The target is a sigma factor from Actinomycetes, possibly a single domain of the protein.

Target sequence: MTGSTVAQAITRAHHEQRARVVAGLARRFDDLDVAEEATAEAFVAAAERWPREGVPSNAGGWFVTTATRKGIDRLRRESQREARHQAAHIICRVRWR

Starting antibody Fv, numbered sequentially along each chain: VH: QVQLVQSGAEVKKPGSSVKVSCKASGGIGINSPYSWVRQAPGQGLEWMGWILLVLIKENYAQKFQGRVIITADESSNTAYMELNSLKSEDTAVYYCAKGRRIGGRRRRSRRDEFLFIWGQGTMVTVSS VL: DIVLTQTPLSLPVSLGDQASISCRSSQSLLKDDDDQYLHWYLQKPGQSPKLLIYKTSERVSGVPDRFSGSGSGTDFTLKISRVEAEDLGVYFCSQYVPDGIFTFGAGTKLELK

The two are predicted to dock like this:
Amino acid sequence: MTGSTVAQAITRAHHEQRARVVAGLARRFDDLDVAEEATAEAFVAAAERWPREGVPSNAGGWFVTTATRKGIDRLRRESQREARHQAAHIICRVRWR
Amino acid sequence: QVQLVQSGAEVKKPGSSVKVSCKASGGIGINSPYSWVRQAPGQGLEWMGWILLVLIKENYAQKFQGRVIITADESSNTAYMELNSLKSEDTAVYYCAKGRRIGGRRRRSRRDEFLFIWGQGTMVTVSS
Amino acid sequence: DIVLTQTPLSLPVSLGDQASISCRSSQSLLKDDDDQYLHWYLQKPGQSPKLLIYKTSERVSGVPDRFSGSGSGTDFTLKISRVEAEDLGVYFCSQYVPDGIFTFGAGTKLELK
């Protein structure tokens, strides 16, 4: 698969699939911003992986799966960061009694 | 619009358990906390706990720790609350409520987990 | 744990009156940001609670502008400029610590004299 052919496949997937993937993830995550960012990350992943691995036979399914994983990982990282900030905040309050 | 539909009323004996279901039309949403809140007759609202599927995490009010189990099944779009070792004081209407995370991107997405959408309630009566 | 104390517990009114409901928190709700996560719910007779005001002063879409919320720190107020029949019911304030627990005030019953 040439680089031009992969670029065409990615462009086609963007036009055909992006809105549907974003809408589905927005419903699942109840968060449009996470859905949009996760979908964008999936397209970046396609640009990095498809030249070496080939274009998937089910590109739409690949995007849904990849974007879902990116969104979940992002939400989990944000939650872990917040737990550390909350713990530090509580400790500071106790020390200043 | 998401709707929460709860299982029907139950009559239970002291010492038994109850499991109330809460089905989310349009999907359960893994980034929305699902809380359970009860209201004894003529009384106020009492939060019991929540579940957040994206983190695989539950949190329970201290009063119910060890007696309540909150679960959810994304494939059936249903959340559950099980309350064990029932007493007459547990007679109440039990509500599920879907929380909402608002304004979370650049300003920390974990805030605003308030109870936005409520189920219709499930009356649980505990009597000899 | 944070305790929310509502006053009054019962508020008899005539239609058209102004109503004011107080919610006092046992701890300051001020955070590093400007937001204070104090919310107001209305439970009409025979119904589930419904969110009315979030983050102290933000009205949910569809809530009339005769409802206003205000306050800071430990003291919060819900005002209704002109009470209508559909406003009758029990008002609850609530708060939560992110990734923590929710607490509710005991409720204020708004009822006709």
């Amino acid at each position: 698969m040439t680089g031009s052919t992969v670029a065409q496949a990615i462009t086609r997937a963007h036009h055909e699939q992006r809105a549907r993937v974003v809408a589905g993830l927005a419903r699942r995550f109840d968060d449009l911003d996470v859905a949009e960012e996760a979908t964008a990350e999936a397209f970046v992943a396609a640009a990095e992986r498809w030249p070496r691995e080939g274009v998937p036979s089910n590109a739409g399914g690949w995007f849904v799966t990849t974007a879902t994983r990116k969104g979940i990982d992002r939400l989990r990282r944000e939650s872990q960061r917040e737990a550390r900030h909350q713990a530090a905040h509580i400790i500071c309050r106790v020390r200043w009694r | 619009q998401v709707q929460l539909v709860q299982s029907g009323a139950e009559v239970k004996k002291p010492g038994s358990s109850v499991k109330v279901s809460c089905k989310a039309s349009g999907g359960i949403g893994i980034n929305s906390p699902y809380s359970w809140v009860r209201q004894a007759p003529g009384q106020g609202l009492e939060w019991m706990g929540w579940i957040l599927l994206v983190l695989i995490k539950e949190n329970y009010a201290q009063k119910f720790q060890g007696r309540v189990i909150i679960t959810a099944d994304e494939s059936s779009n249903t959340a559950y609350m099980e309350l064990n070792s029932l007493k007459s004081e547990d007679t109440a209407v039990y509500y599920c409520a879907k929380g909402r995370r608002i304004g979370g991107r650049r300003r920390r997405s974990r805030r605003d987990e308030f109870l936005f959408i409520w189920g219709q309630g499930t009356m649980v009566t505990v009597s000899s | 744990d944070i305790v929310l104390t509502q006053t009054p517990l019962s508020l008899p009114v005539s239609l058209g009156d102004q109503a004011s409901i107080s919610c006092r928190s046992s701890q300051s709700l001020l955070k590093d940001d400007d937001d204070q996560y104090l919310h107001w719910y209305l439970q009409k007779p025979g119904q589930s609670p419904k969110l009315l005001i979030y983050k102290t002063s933000e009205r949910v879409s569809g809530v009339p502008d005769r409802f206003s919320g205000s306050g800071s720190g430990t003291d919060f107020t819900l005002k209704i400029s002109r009470v209508e029949a559909e406003d009758l019911g029990v008002y609850f304030c609530s708060q939560y610590v992110p990734d923590g627990i929710f607490t509710f005030g005991a409720g204020t019953k708004l009822e006709l004299k």

Every structure and binding outcome described here is computed, and none has been measured.

## Round 1: H:G29F/H:N31Q/H:R108K

In the starting design, the first template, H:G29 grazes R27 and R28 (H: and L: mark the binder's heavy and light chains, and target residues have no prefix). H:N31 rests against F29 and L75 and hydrogen-bonds to the F29 backbone, while H:R108 lies near the like-charged R81. With all three replaced, the predicted effect is negative. No reliable binding mode emerges, possibly because the larger side chains crowd CDR-H1.

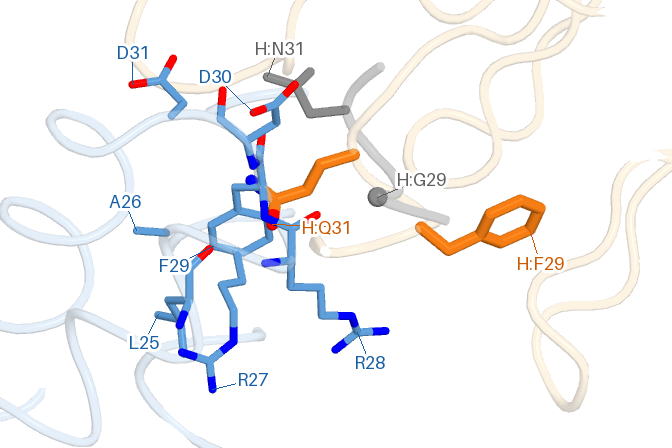
H:N31Q/H:G29F is overlaid on the earlier pose near target R27 to D31, with old side chains gray, new ones orange and target residues blue. Each close-up shows one of several predicted models, with close polar atoms joined by dashes; the text counts only contacts that most of the models share.

## Round 2: H:G29S/H:I56D/H:G103R

H:G29 lightly touches R27 and R28, H:I56 brushes R76, and H:G103 has no lasting contact. The modelled interface improves greatly, and this variant becomes the template. In a shifted pose, H:S29 hydrogen-bonds to the R28 backbone, H:R103 forms salt bridges with E37 and E78, and H:D56 makes no stable contact. H:R100 also gains a salt bridge to D30. Better charge pairing may contribute, although no single replacement can be credited.

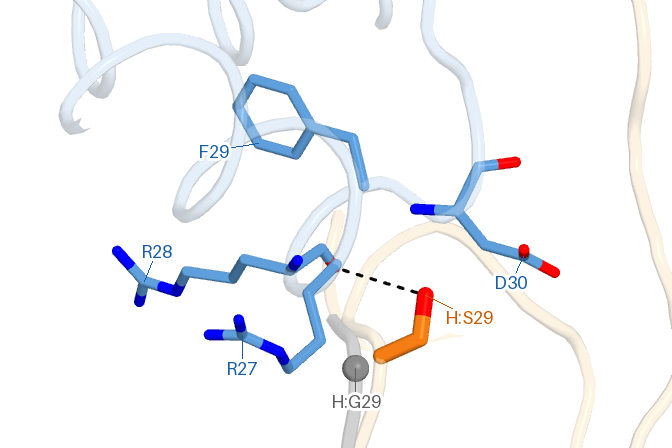
H:G29S is shown beside target R27, R28, F29 and D30.

## Round 3: H:S29R/H:R103K/H:R108F

These replacements affect the H:S29 hydrogen bond to R28, the H:R103 salt bridges and a faint contact between H:R108 and H85. The variant scores below the template. As the pose moves, H:R29 bonds to the R27 backbone and lies along R27 and D30, and H:F108 meets R81 and H85. H:K103 keeps its charge but holds neither salt bridge. The new contacts apparently fail to compensate for the altered fit.

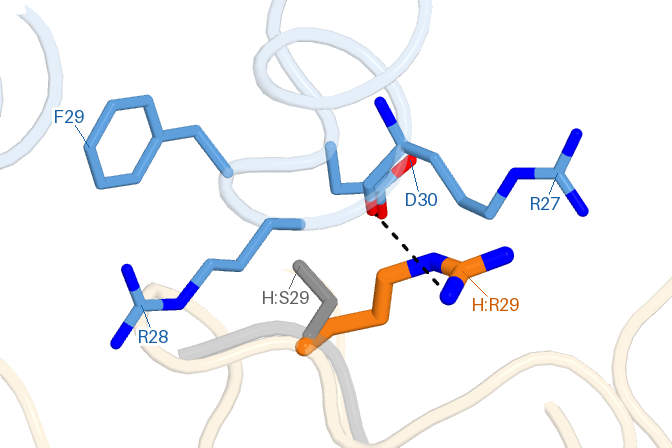
H:S29R is shown with target R27 to D30.

## Round 4: H:I102K/H:R103G/L:I101V

Of these residues, only H:R103 engages the target, through E37 and E78. The predicted effect is neutral, and the template is retained. The pose shifts, H:G103 just reaches D31, and the other two positions remain out of contact. The H:R103 salt bridges therefore seem dispensable in this template, unless the accompanying replacements mask their loss.

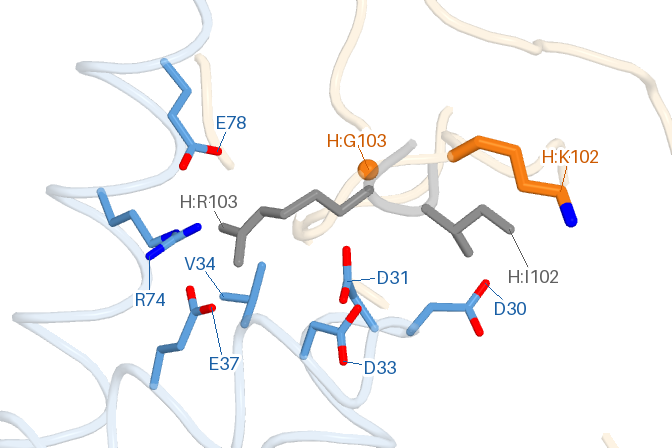
H:R103G/H:I102K is shown near target D31, E37 and E78.

## Round 5: H:V54Y/L:V97Q/L:F102W

H:V54 in CDR-H2 nestles against I72 and L75, and its backbone hydrogen-bonds to R76. Neither light-chain residue holds a contact. The modelled interface deteriorates sharply, and the antibody cannot be placed with confidence. Tyrosine may be too large for a site that suits valine, though the CDR-L3 replacements could also disturb the neighbouring loops.

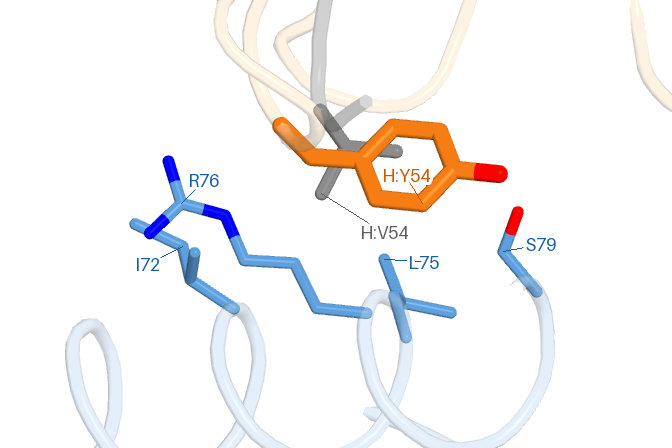
H:V54Y is shown with target I72, L75, R76 and S79.

## Round 6: H:N31L/L:F102H/L:T103G

H:N31 touches F29 and L75 and bonds to the F29 backbone, whereas the two CDR-L3 residues have no stable partner. This variant scores far below the template, with no dependable pose. Leucine resembles asparagine in size but lacks its polar amide, which may matter beside an exposed backbone. The light-chain replacements cannot be excluded as causes.

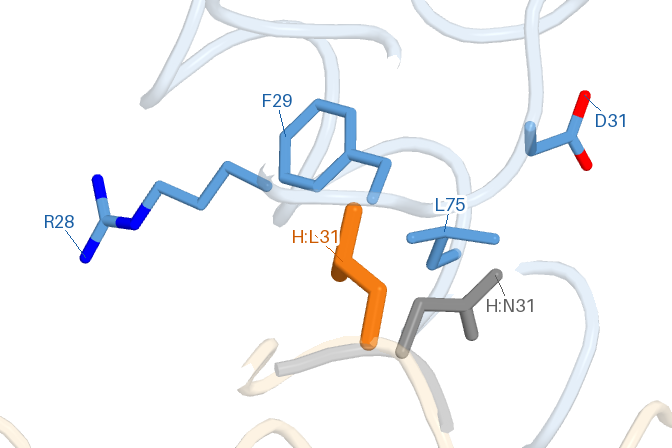
H:N31L is overlaid on the earlier pose beside target R28, F29 and L75.

## Round 7: H:S29G/H:R110F/H:R111G

H:S29 bonds to the R28 backbone, H:R110 skims E82, and H:R111 forms salt bridges with D31 and E78. The predicted effect is positive, and all three replacements are carried forward. In the new pose, H:F110 lies against L75 and E78 and makes a backbone-to-backbone hydrogen bond with E78, while H:S109 settles against R81. H:G111 has no contact, H:G29 only grazes R28, and H:N31 loses its hydrogen bond. An aromatic ring covering hydrophobic helix surface plausibly outweighs these polar losses.

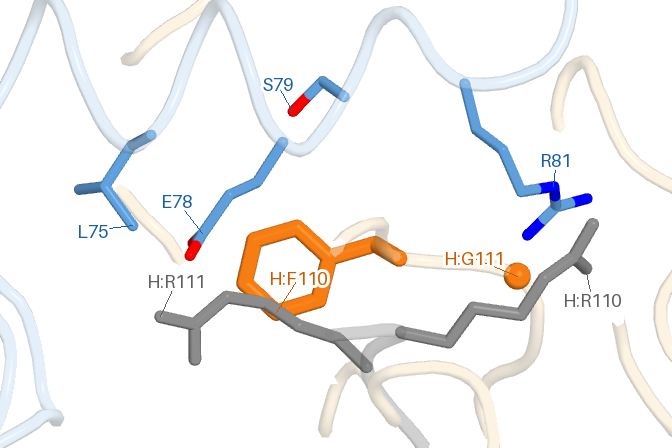
H:R110F/H:R111G is shown near target L75, E78 and R81, with the old binder overlaid on the new pose.

## Round 8: H:S109R/H:F110R/L:P98L

H:S109 contacts R81, H:F110 covers L75 and E78, and L:P98 has no steady partner. The modelled interface deteriorates markedly. The pose changes, giving salt bridges from H:R109 to D31 and from H:R103 to D33, and bringing L:L98 against Q86. However, H:R110 only brushes E82, and H:R108 approaches the like-charged R81. Extra salt bridges seem a poor substitute for the phenylalanine's packing.

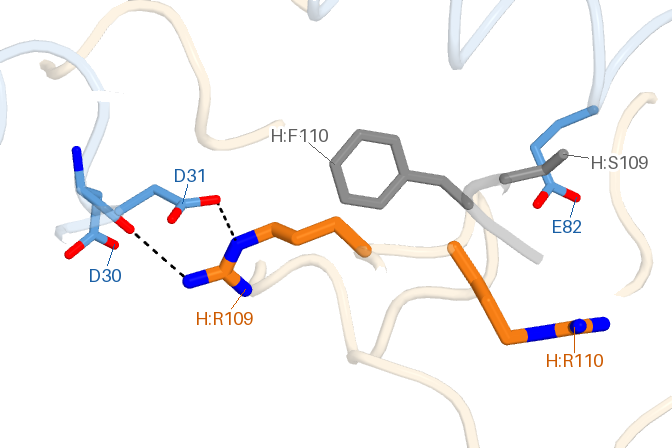
H:S109R/H:F110R is shown near target D30, D31 and E82, with the old binder overlaid on the new pose.

## Round 9: H:K98L/H:R100K/H:F110V

H:K98 and H:R100 each touch D30 lightly, and H:F110 sits against L75 and E78. The predicted effect is strongly negative. H:V110 moves to E82, H:L98 loses contact, and H:K100 stays marginal. The shifted pose gains hydrogen bonds from H:N31 to F29 and H:K57 to S79, but loses those from H:S32 to D30 and H:V54 to R76. Hydrophobicity alone may be insufficient at position 110, since valine has much less reach than phenylalanine.

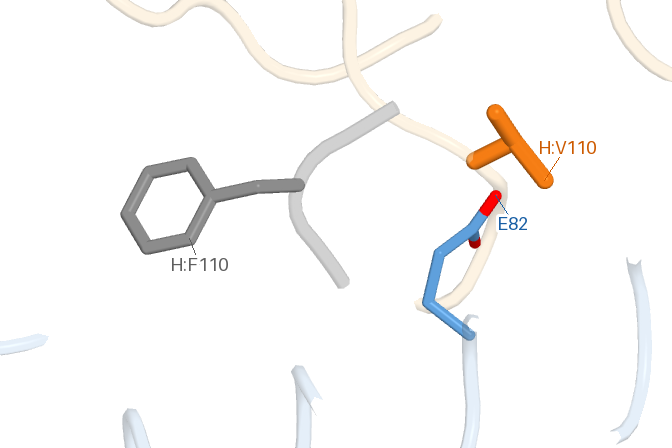
H:F110V is shown beside target E82, with the old binder overlaid on the new pose.

## Round 10: H:I30L/H:K98R/H:R103T

H:I30 fits against R28, F29 and I72 and shares a backbone hydrogen bond with R28. H:K98 grazes D30, and H:R103 now bridges D31 and E78, close to the like-charged R74. The variant scores far below the template and finds no convincing pose. Altered branching at position 30 and lost charge at position 103 are both possible causes.

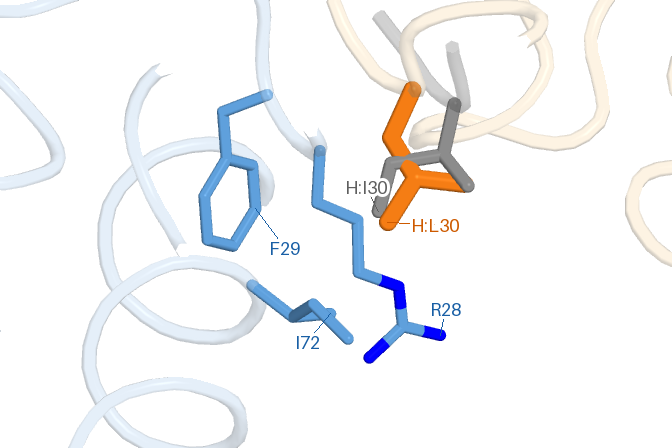
H:I30L is shown with target R28, F29 and I72.

## Round 11: H:G29R/H:R108L/H:S109D

H:G29 and H:R108 make faint contacts with R28 and E78 respectively, and H:S109 rests against R81. A large deterioration of the modelled interface follows. The pose shifts, and H:R29 again engages R27 and D30, while H:L108 remains marginal at E78. H:D109 forms no salt bridge with R81 and only skims E82. The acidic E78 and E82 may make this stretch of helix unwelcoming to aspartate.

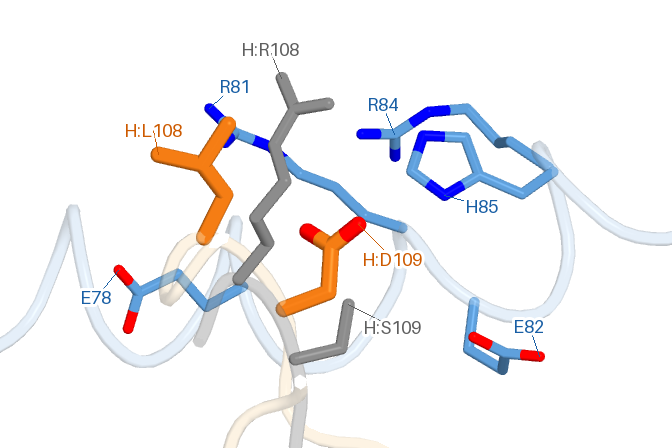
H:S109D/H:R108L is shown near target E78, R81 and E82.

## Round 12: H:R100K/H:R103H/H:R108F

H:R100 brushes D30, H:R103 pairs with D31 and E78, and H:R108 just reaches E78. Replacing these three arginines has a strongly negative predicted effect. H:K100 and H:H103 hold no contacts, and H:F108 only grazes E82. The shift also separates H:R101 from S79, H:S109 from R81 and H:F110 from L75. In this template, the arginines may collectively position CDR-H3.

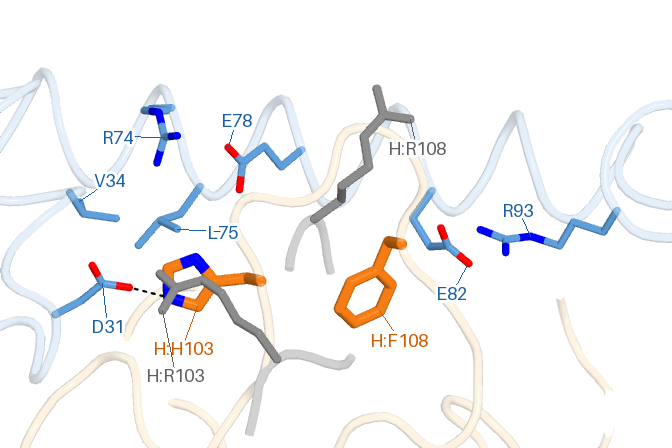
H:R103H/H:R108F is shown near target D31, R74, E78 and E82.

## Round 13: H:I30V/L:D34G/L:P98Y

H:I30 spans R28, F29 and I72, while neither light-chain residue has a lasting contact. The variant scores below the template. H:V30 keeps R28 and F29 but misses I72, and L:Y98 brushes R93. The altered pose adds hydrogen bonds to F29, H85 and E82 but breaks the one between H:F110 and E78. The methyl group that valine lacks may be needed to reach I72.

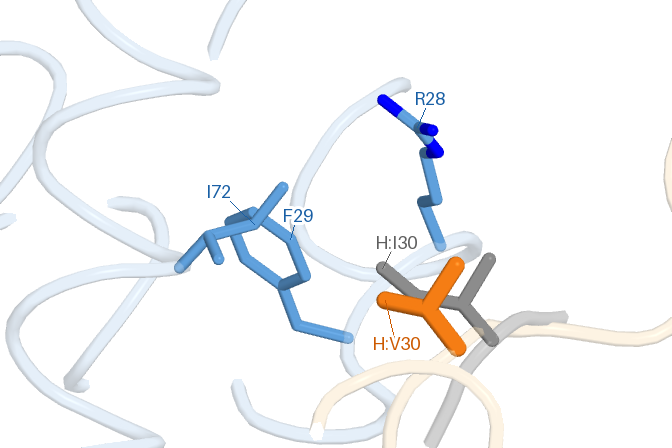
H:I30V is shown with target R28, F29 and I72.

## Round 14: H:I30L/H:R101Y/H:S109N

H:I30 contacts R28, F29 and I72, H:R101 hydrogen-bonds to S79, and H:S109 touches R81. The modelled interface deteriorates severely. Like valine, H:L30 retains R28 and F29 but loses I72, suggesting that isoleucine's shape matters as well as its size. H:Y101 has no partner, and H:N109 only skims E82. The pose also shifts, breaking the H:V54 bond to R76 and the H:R103 bridge to D31.

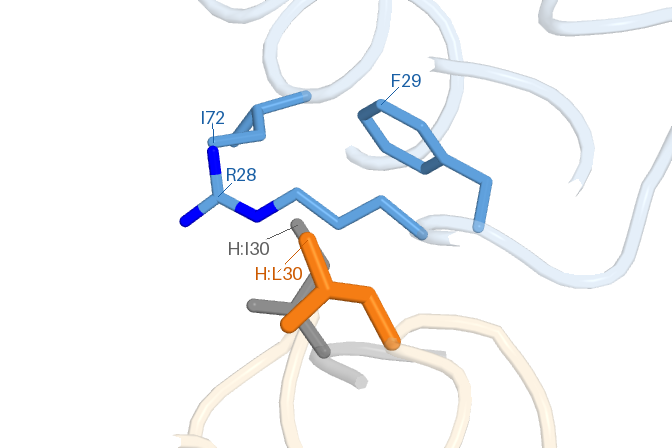
H:I30L is drawn beside target R28, F29 and I72.

## Round 15: H:G29R/H:N31F/H:R101W

H:G29 grazes R28, H:N31 lies against F29 and L75, and H:R101 bonds to S79. The predicted effect is heavily negative, with no trustworthy placement of the antibody. H:N31 has no hydrogen bond to lose in this template, so crowding of CDR-H1 is a plausible explanation, alongside loss of the S79 contact.

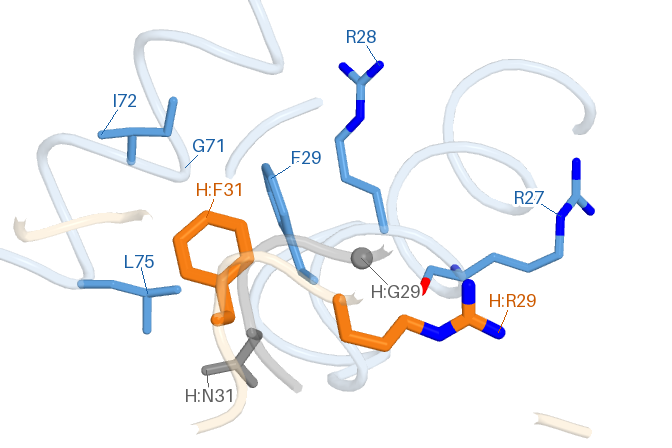
H:N31F/H:G29R is shown near target R27, R28, F29 and L75.

## Round 16: H:G29S/L:L30V/L:Y37F

H:G29 touches R28 faintly, and the two CDR-L1 residues have no stable contact. This variant scores above the template and takes its place. H:S29 lightly touches R27, R28 and D30, while L:V30 and L:F37 remain out of contact. Serine may fill the edge of the site without crowding it, but these small differences do not clearly explain the gain.

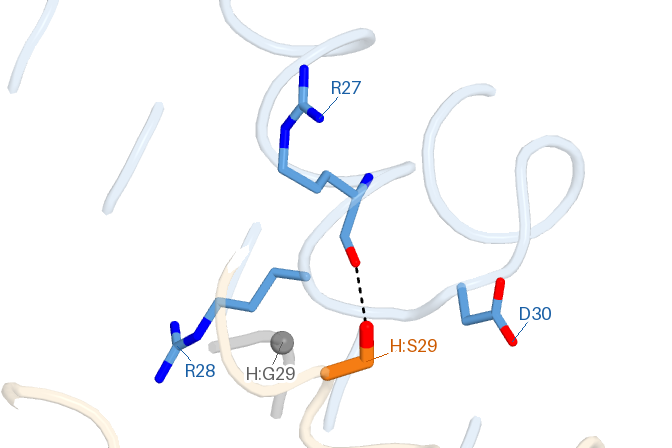
H:G29S is shown with target R27, R28 and D30.

## Round 17: H:N31Y/H:S109D/L:D32T

H:N31 sits against F29 and L75, H:S109 meets R81, and L:D32 brushes H85. The variant falls far below the template, and its pose is unresolved. Tyrosine thus joins glutamine, leucine and phenylalanine in accompanying the loss of a reliable pose, which suggests a narrow tolerance at position 31. Aspartate at position 109 may also contribute.

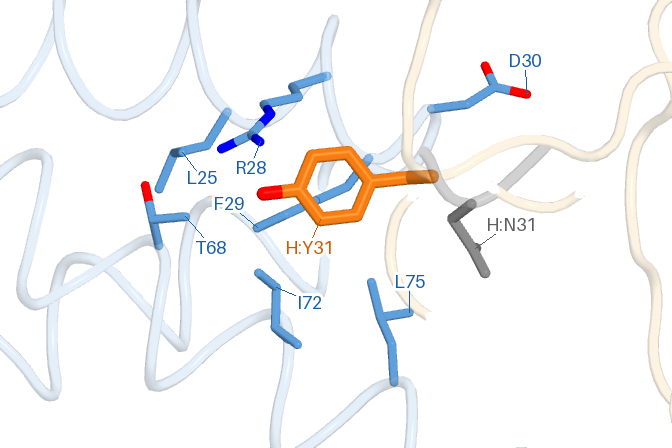
H:N31Y is overlaid on the earlier pose near target F29, I72 and L75.

## Round 18: H:D56W/H:R106M/H:R107I

H:D56 and H:R107 make slight contacts with R76 and R81 respectively, and H:R106 has none that persists. The predicted effect is strongly negative, and no credible binding mode remains. Such sparse contacts do not explain the result, although exchanging three charged residues for hydrophobic ones could reshape the loops.

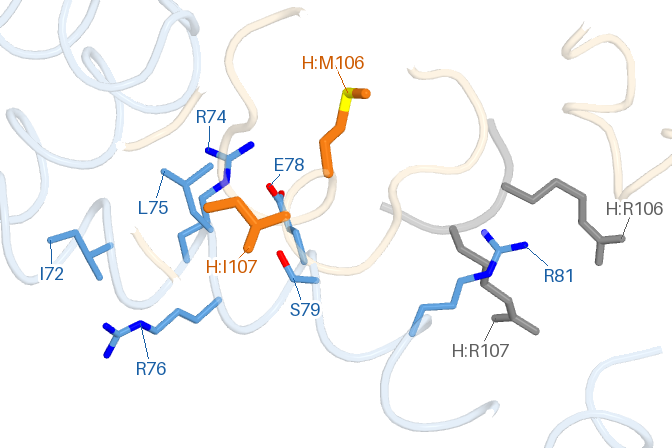
H:R107I/H:R106M is overlaid on the earlier pose near target R76, E78 and R81.

## What the predictions favor

The best design comes from round 16 and carries H:G29S/H:I56D/H:G103R/H:R110F/H:R111G/L:L30V/L:Y37F. It scores far above the starting design, and its predicted interface is moderately confident.

Final sequence: VH: QVQLVQSGAEVKKPGSSVKVSCKASGGISINSPYSWVRQAPGQGLEWMGWILLVLDKENYAQKFQGRVIITADESSNTAYMELNSLKSEDTAVYYCAKGRRIRGRRRRSFGDEFLFIWGQGTMVTVSS VL: DIVLTQTPLSLPVSLGDQASISCRSSQSLVKDDDDQFLHWYLQKPGQSPKLLIYKTSERVSGVPDRFSGSGSGTDFTLKISRVEAEDLGVYFCSQYVPDGIFTFGAGTKLELK

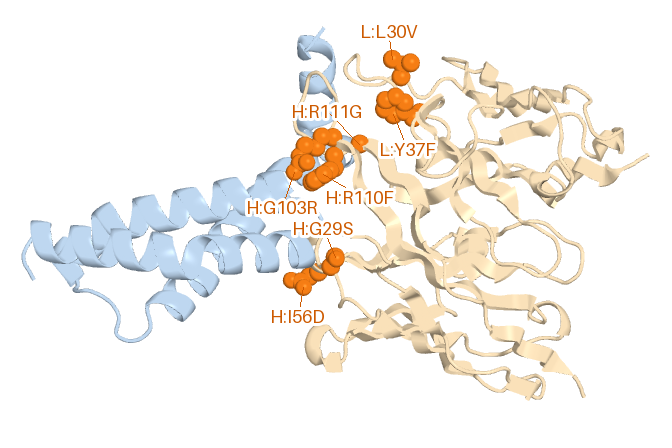
The final complex is shown with the target pale blue, the binder pale orange and side chains that differ from the start as orange spheres.

Because replacements always come in groups, the preferences at individual positions are inferences. The heavy chain carries the modelled interface, centred on the hydrophobic target residues F29, I72 and L75. Here the predictions favor isoleucine at H:30, which reaches I72, asparagine at H:31, a compact valine at H:54 and phenylalanine at H:110, against L75 and E78. H:L55, never varied, adds contacts with R76 and S79. Small residues suit the edges, with serine or glycine at H:29 and serine at H:109.

Polar contacts surround this core. H:S32 and H:R100 engage D30, H:R101 bonds to S79, H:R103 bridges D31 and E78, and the framework residue H:E74 pairs with R28. The predictions favor keeping these arginines once H:F110 is present, even though H:R103 and H:R108 lie near the like-charged R74. They disfavor bulky residues at H:29 and H:54, the tested alternatives at H:30, H:31 and H:109, and giving up the aromatic packing at H:110 in exchange for more salt bridges.